Fitting a nanobody to a charged loop surface on D,D-heptose 1,7-bisphosphate phosphatase

This site on a Sphingomonadaceae D,D-heptose 1,7-bisphosphate phosphatase mixes acidic and basic side chains with exposed backbone and small nonpolar patches. A binder must displace water from these groups while offering the polar ones suitable new partners. All structures and binding outcomes described here are computed, and none has been measured.

The target sequence is: MPKKVAFLDRDGVINVDIGYLHRVEDLAYLPNALAGAARLVDLGYALVVTTNQSGIGRGFYDAAAFETLMHRIGADFARNGAPLLAVYHCPHLPEAGCSCRKPSPGMLLQAAREQDIDLAASVMIGDKMSDLEAARAAGVGRGILIGSQGIEQLGSNETAVPDLVAAADWMEARDGHQIGAMDALKQLRD

The starting nanobody is: QVQLQESGGGLVQAGGSLRLSCAVSGIIVSYADMYWYRQAPGKQRELVAIIFRNGRTEYADSAKGRFTISRDNTKNTVYLQMDNLKPEDTAVYYCNAEYNDRDYWGQGTQVTVSS

The two are predicted to dock like this:
Amino acid sequence: MPKKVAFLDRDGVINVDIGYLHRVEDLAYLPNALAGAARLVDLGYALVVTTNQSGIGRGFYDAAAFETLMHRIGADFARNGAPLLAVYHCPHLPEAGCSCRKPSPGMLLQAAREQDIDLAASVMIGDKMSDLEAARAAGVGRGILIGSQGIEQLGSNETAVPDLVAAADWMEARDGHQIGAMDALKQLRD
Amino acid sequence: QVQLQESGGGLVQAGGSLRLSCAVSGIIVSYADMYWYRQAPGKQRELVAIIFRNGRTEYADSAKGRFTISRDNTKNTVYLQMDNLKPEDTAVYYCNAEYNDRDYWGQGTQVTVSS
Repeated sequence: MPKKVAFLDRDGVINVDIGYLHRVEDLAYLPNALAGAARLVDLGYALVVTTNQSGIGRGFYDAAAFETLMHRIGADFARNGAPLLAVYHCPHLPEAGCSCRKPSPGMLLQAAREQDIDLAASVMIGDKMSDLEAARAAGVGRGILIGSQGIEQLGSNETAVPDLVAAADWMEARDGHQIGAMDALKQLRD
Repeated sequence: QVQLQESGGGLVQAGGSLRLSCAVSGIIVSYADMYWYRQAPGKQRELVAIIFRNGRTEYADSAKGRFTISRDNTKNTVYLQMDNLKPEDTAVYYCNAEYNDRDYWGQGTQVTVSS
């Protein structure tokens, strides 16, 4: 059975974005990142990380440093009820012309093939519009922007929230809409 | 439409200083990672300095201790203060923005350091 997935950007969604984060000792999780990820799993979403890592192409760190950091993040996520299904990254410079760097859909399409993902039933959660553009191009059904950068460009299947718990709340409301959509509207009025 | 416009280049004697400016329109500089690159005649373009969205900075070894990247969010402008200039700093200097994972370039400004 095809999986529904929450695609997560790493920097600015999971961890504080310090620019080219590649060392475990520099890792800091954003508030509610682990709790929100666990909530998404409880809602029936598998978790897949898709991240642009041009620091590798620039020579600031290598793939081994990236893999070591993701091993630690994966362990922390698993320990908190939010196991990662897969991790995909693009190591290239912006000008490289590759097919994997977001806003290109390449990583999302690769994940869909390899993990048997139902993209239309899935969601992309990122802190930049390039994340949501990649999702649109791949046919991912919903998009969530963490923060406000690009909020004016959101479509009807997209929203902006402050963190992953709020993202999970939004997904929960939408997943239940066929059961109690009119009751939810009454609650907003109250 | 995104536009990056460098200014402040010119001729300066060795040991002198210059301040380059990159005026940006079409994007907000505090939402971008901003870079200075340079290219000397017959050489590959090389990184000089970075200022990240969060304000953290990085420098190439050749620039450390002499150059300072900064930004003024109210003017949407990025600067490169270059002190103790050497003849080997002679190059065209380019401003670059990485915004929304896309790449934007200015046309460059010439810096010439005479001995």

Residues are numbered sequentially along each chain, not by an antibody scheme. Each step modifies the incumbent, the best design so far, and is compared with it.

Step 1 combines R53->K in CDR2 with D101->P in CDR3. Binder R53 forms a salt bridge with target D17, while binder D101 hydrogen-bonds to target N52 and S130 and pairs with target R101. Predicted binding is much weaker, and the starting design stays. The variant has no reliable pose. Lysine preserves a charge, whereas proline removes both a carboxylate and a backbone NH, making it the likelier cause.

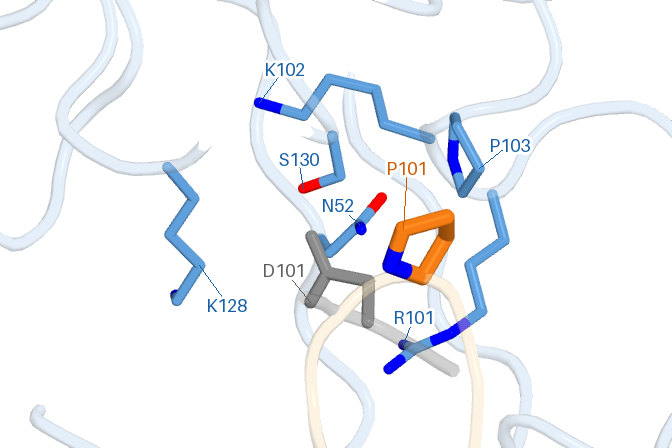
D101->P is overlaid on the earlier pose near target N52, R101 and S130, with the old side chain gray, the new one orange and target residues blue. Dashes in these pictures mark polar contacts in a single prediction; the description keeps to bonds found in a majority of the models.

Step 2 makes V29->F in CDR1 and E58->I in CDR2, where neither original residue has a steady target contact. The modelled interface improves, and both substitutions are carried forward. F29 still has no steady contact, and I58 grazes target Y20 and F60, while binder E98 and N100 lose some interactions. A nonpolar side chain may suit these aromatic neighbors better than a carboxylate, although the contacts explain little of the gain.

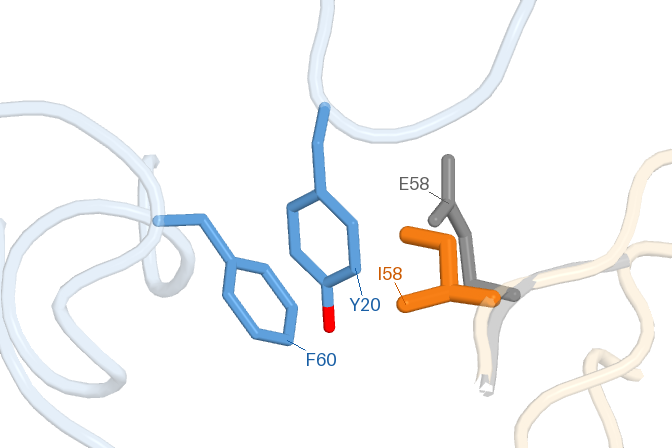
E58->I is shown beside target Y20 and F60.

Step 3 introduces D103->V in CDR3, where the aspartate rests on target P94, close to the like charge of target E95. The substitution is computed to be favorable and joins the incumbent. Valine packs against both residues, and binder framework residue W105 now contacts and hydrogen-bonds to E95. Relief of charge repulsion probably lets this edge of the interface settle.

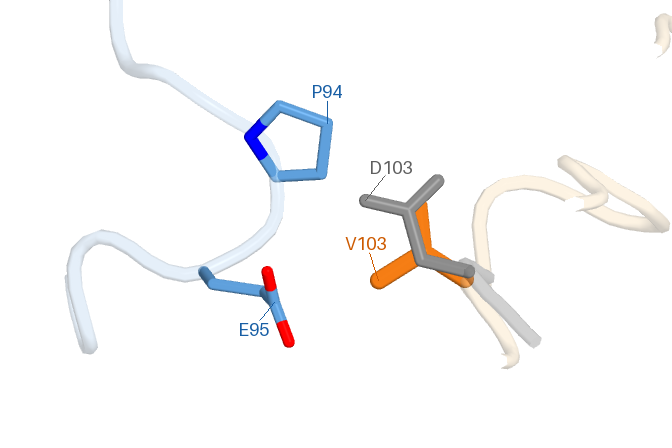
D103->V is shown with target P94 and E95.

Step 4 pairs N100->L with R102->Q in CDR3. The asparagine lies against target M129 and hydrogen-bonds to its backbone; the arginine touches target P103 and forms a salt bridge with target E133. The pair is predicted to destabilize the complex severely and is discarded. No dependable pose emerges. Leucine has no side-chain hydrogen bonding and glutamine has no charge, so either loss could be responsible.

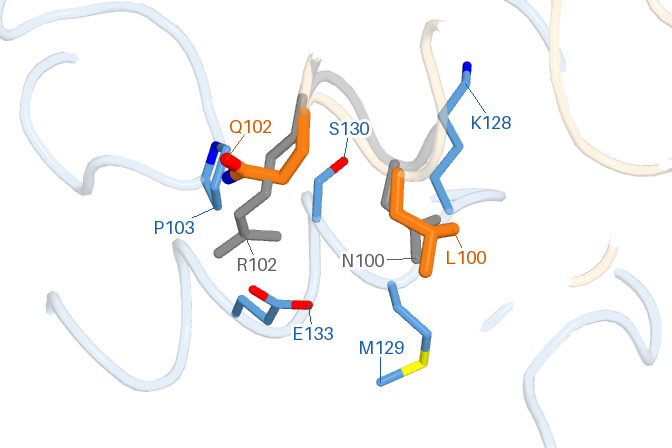
N100->L and R102->Q are overlaid on the earlier pose near target P103, M129, S130 and E133.

Step 5 applies N54->E and R56->S in CDR2. Binder N54 only brushes target D17 and I18, whereas binder R56 hydrogen-bonds to the backbone of target I18 and G19. The modelled interface deteriorates sharply, so the incumbent stands. E54 finds no steady partner and S56 scarcely reaches I18, though binder E98 regains a salt bridge with target R58. Serine is probably too short to replace arginine, and the added acid may be unwelcome near D17.

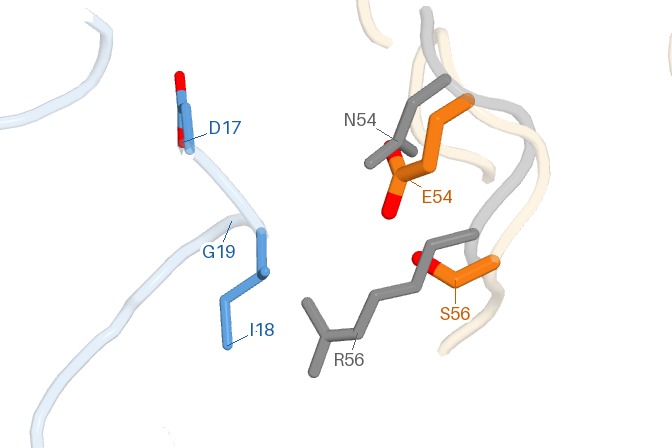
R56->S and N54->E are shown with target D17, I18 and G19.

Step 6 replaces two CDR1 tyrosines through Y31->D and Y35->M. Y31 packs against target Q149, and Y35 lies on target R58 while hydrogen-bonding to target Y20. Predicted binding is far weaker, and neither substitution is kept. The model cannot place the variant with confidence. Both positions lose ring surface, and methionine lacks the hydroxyl that reached Y20, but these effects cannot be separated.

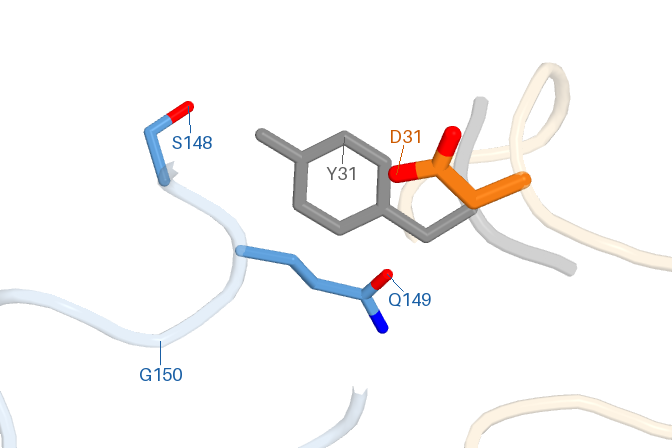
Y31->D is shown near target S148, Q149 and G150.

Step 7 tests Y31->P with N100->W, altering the binder's contacts with target Q149 and M129, respectively. This combination is computed to be strongly unfavorable and is dropped. Its pose is uncertain. Proline may distort CDR1, or tryptophan may be too bulky for a place where a small amide meets the target backbone.

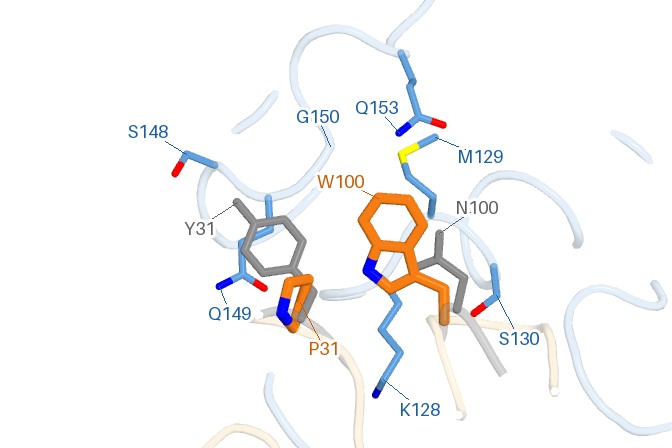
N100->W and Y31->P are overlaid on the earlier pose near target M129, S130, S148 and Q149.

Step 8 brings together Y35->R and I50->V. The tyrosine contacts target Y20 and R58, and the CDR2 isoleucine packs against target F60. The substitutions are predicted to impair binding greatly, leaving the incumbent in place. No convincing pose is found. Arginine would put positive charge beside target R58, and the shorter valine may loosen packing on F60.

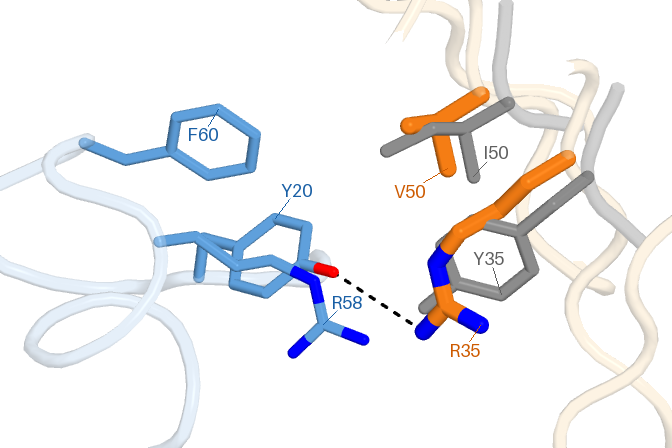
Y35->R and I50->V are shown with target Y20, R58 and F60.

Step 9 makes I28->T in CDR1, where there is no steady target contact, and F52->L in CDR2, where the ring covers target G19 and Y20. Predicted binding is stronger, and this variant becomes the incumbent. Leucine keeps the same partners, while T28 stays out of steady contact. Binder N54 gains a hydrogen bond to the backbone of target I18, and binder I58 now packs properly on target Y20 and F60. The smaller leucine may let CDR2 sit closer, though a contribution from T28 cannot be excluded.

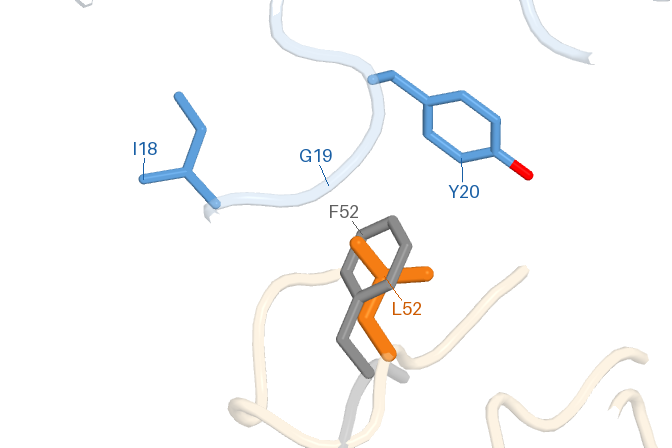
F52->L is shown with target I18, G19 and Y20.

Step 10 couples I50->V with R56->E, replacing the binder residues that meet target F60 and the backbone of target I18 and G19. The pair is computed to be highly unfavorable and is set aside. V50 hardly touches F60, and E56 only skims I18. Valine seems to lack reach, and glutamate cannot donate hydrogen bonds to backbone carbonyls as arginine can; both changes may contribute.

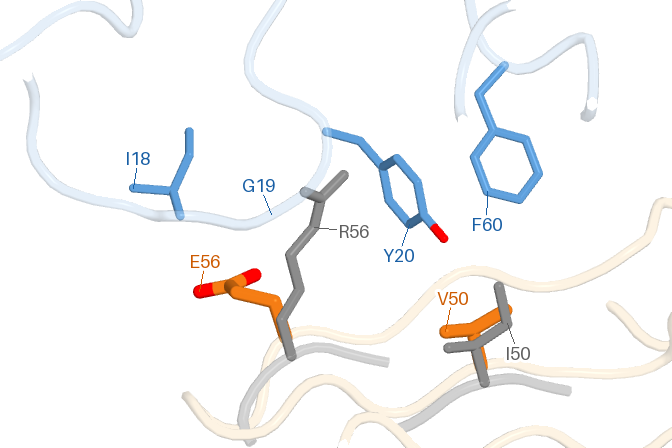
R56->E and I50->V are shown with target I18, G19, Y20 and F60.

Step 11 changes only L52->Y, at the binder position resting on target G19 and Y20. The modelled interface deteriorates, and leucine is retained. Tyrosine hydrogen-bonds to target D17 and packs along D17, I18 and G19, but leaves Y20. Binder N54 loses its bond to I18, and binder N100 trades target S130 for Q149. The longer, polar side chain appears to shift the binder at a cost that its new hydrogen bond does not repay.

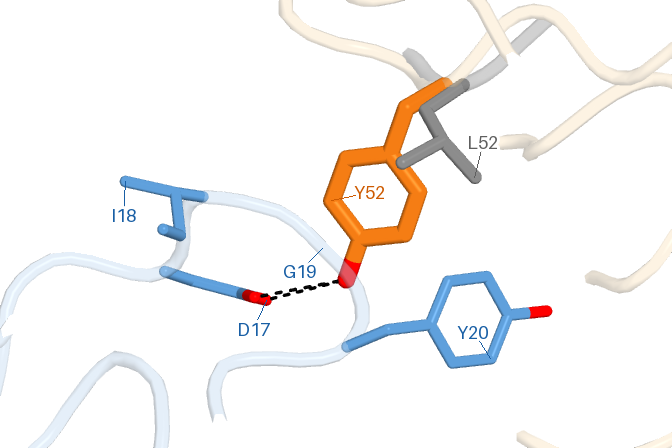
L52->Y is shown with target D17, I18, G19 and Y20.

Step 12 tries L52->F and N54->F. The leucine contacts target G19 and Y20, and the asparagine hydrogen-bonds to the backbone of target I18. Predicted binding is essentially unchanged, and the incumbent remains. F52 keeps leucine's partners, F54 packs on target D17 and I18, and binder I58 loses its packing on target F60. The new ring surface may offset the lost interactions.

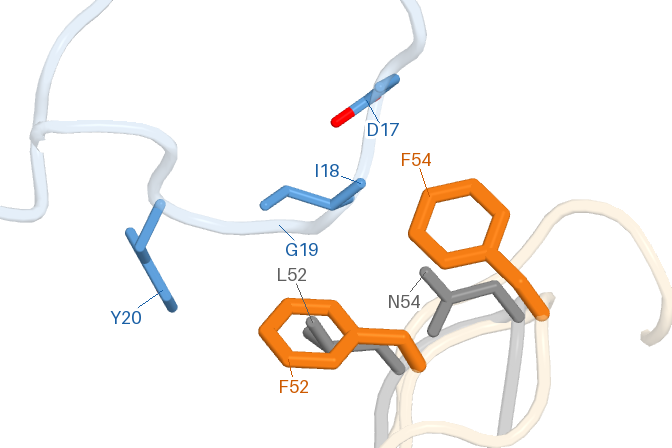
L52->F and N54->F are shown with target D17, I18, G19 and Y20.

Step 13 joins Y31->S to D101->L. In this incumbent, Y31 hydrogen-bonds to target S148 and packs on target Q149, while the aspartate engages target N52, R101 and S130. The changes are predicted to destabilize the complex greatly and are not adopted. The pose becomes unreliable. Leucine would leave those polar groups without their charged partner, and serine offers Q149 little surface.

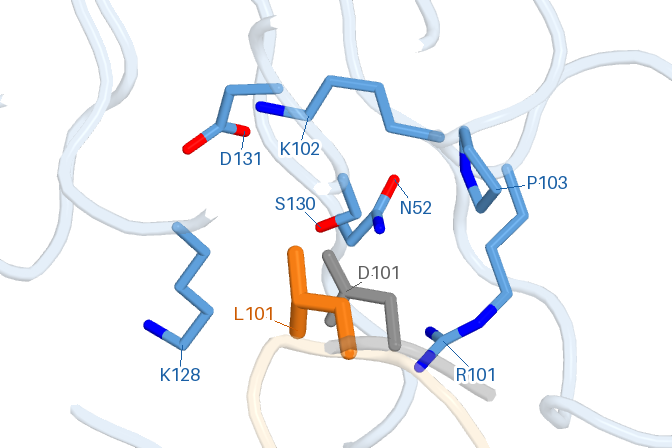
D101->L is shown near target N52, R101, K128, S130 and D131.

Step 14 combines Y31->L, at the contact with target S148 and Q149, with R53->K, at the salt bridge to target D17 near target K128. The modelled interface neither improves nor deteriorates appreciably, so the incumbent is kept. L31 still packs on Q149 and K53 still pairs with D17, although the S148 bond and several binder N100 contacts disappear. Bulk at 31 and positive charge at 53 seem sufficient, which supports proline as the main problem in step 1.

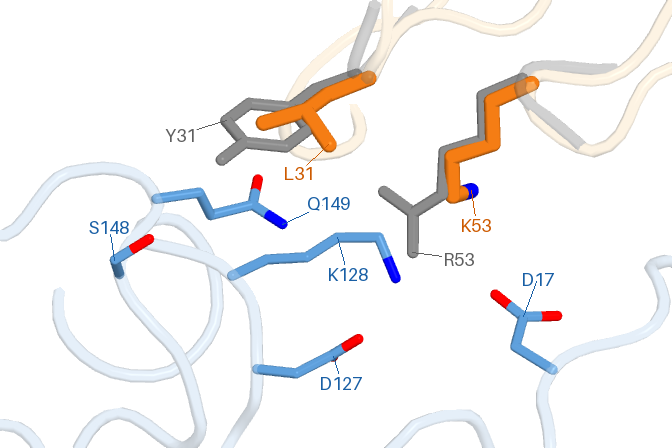
R53->K and Y31->L are shown with target D17, K128, S148 and Q149.

Step 15 makes L52->T and D101->E. The leucine packs on target G19 and Y20, and the aspartate bonds to target N52, R101 and S130. Predicted binding is much weaker, and both substitutions are rejected. T52 only grazes G19, and binder N54 and R56 lose their bonds to target I18, with N54 turning to the backbone of target D17. E101 keeps its bond to N52 and forms salt bridges with target R101 and K128, but no longer hydrogen-bonds to S130 or through its backbone to R101. Threonine may be too small, glutamate too long, or both.

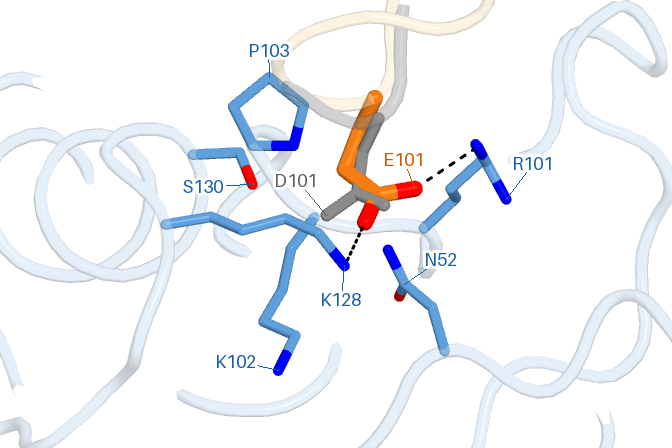
D101->E is shown with target N52, R101, K128 and S130.

The best design overall comes from step 9 and carries I28->T, V29->F, F52->L, E58->I and D103->V. Its modelled interface is confident, and its predicted binding is far stronger than that of the start.

Its sequence is: QVQLQESGGGLVQAGGSLRLSCAVSGITFSYADMYWYRQAPGKQRELVAIILRNGRTIYADSAKGRFTISRDNTKNTVYLQMDNLKPEDTAVYYCNAEYNDRVYWGQGTQVTVSS

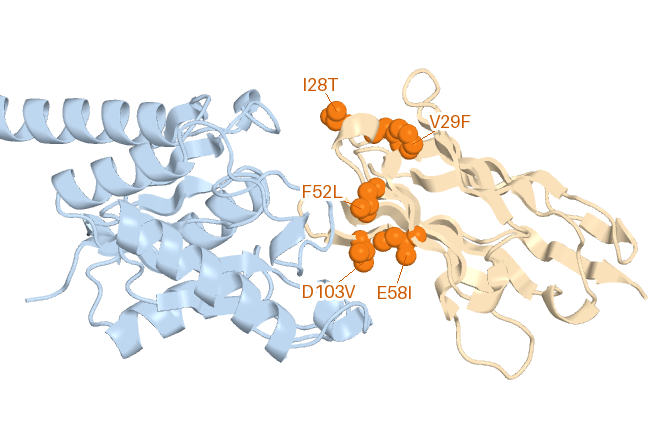
The final complex is shown with the target pale blue, the binder pale orange and the substituted side chains as orange spheres.

The predictions favor a polar CDR3 core, with binder D101 facing target N52, R101 and S130, binder N100 meeting the backbone of target M129 and S130, and binder E98 and R102 pairing with target R58 and E133, respectively. They also favor binder Y35 against target Y20 and R58, a positive residue at binder 53 for target D17, and a long donor such as binder R56 for the backbone of target I18 and G19. Most of these preferences rest on paired substitutions or on contacts alone, so individual contributions remain uncertain.

Around this core, the predictions favor nonpolar side chains of suitable size: isoleucine at binder 50 and 58 near target F60, leucine or phenylalanine at 52 over target G19 and Y20, tyrosine or leucine at 31 against target Q149, and valine at 103 beside target P94 and E95. They argue against an acid next to target E95, tyrosine at binder 52, shortened packing residues, and exchanging the CDR3 hydrogen-bonding groups for hydrophobic ones.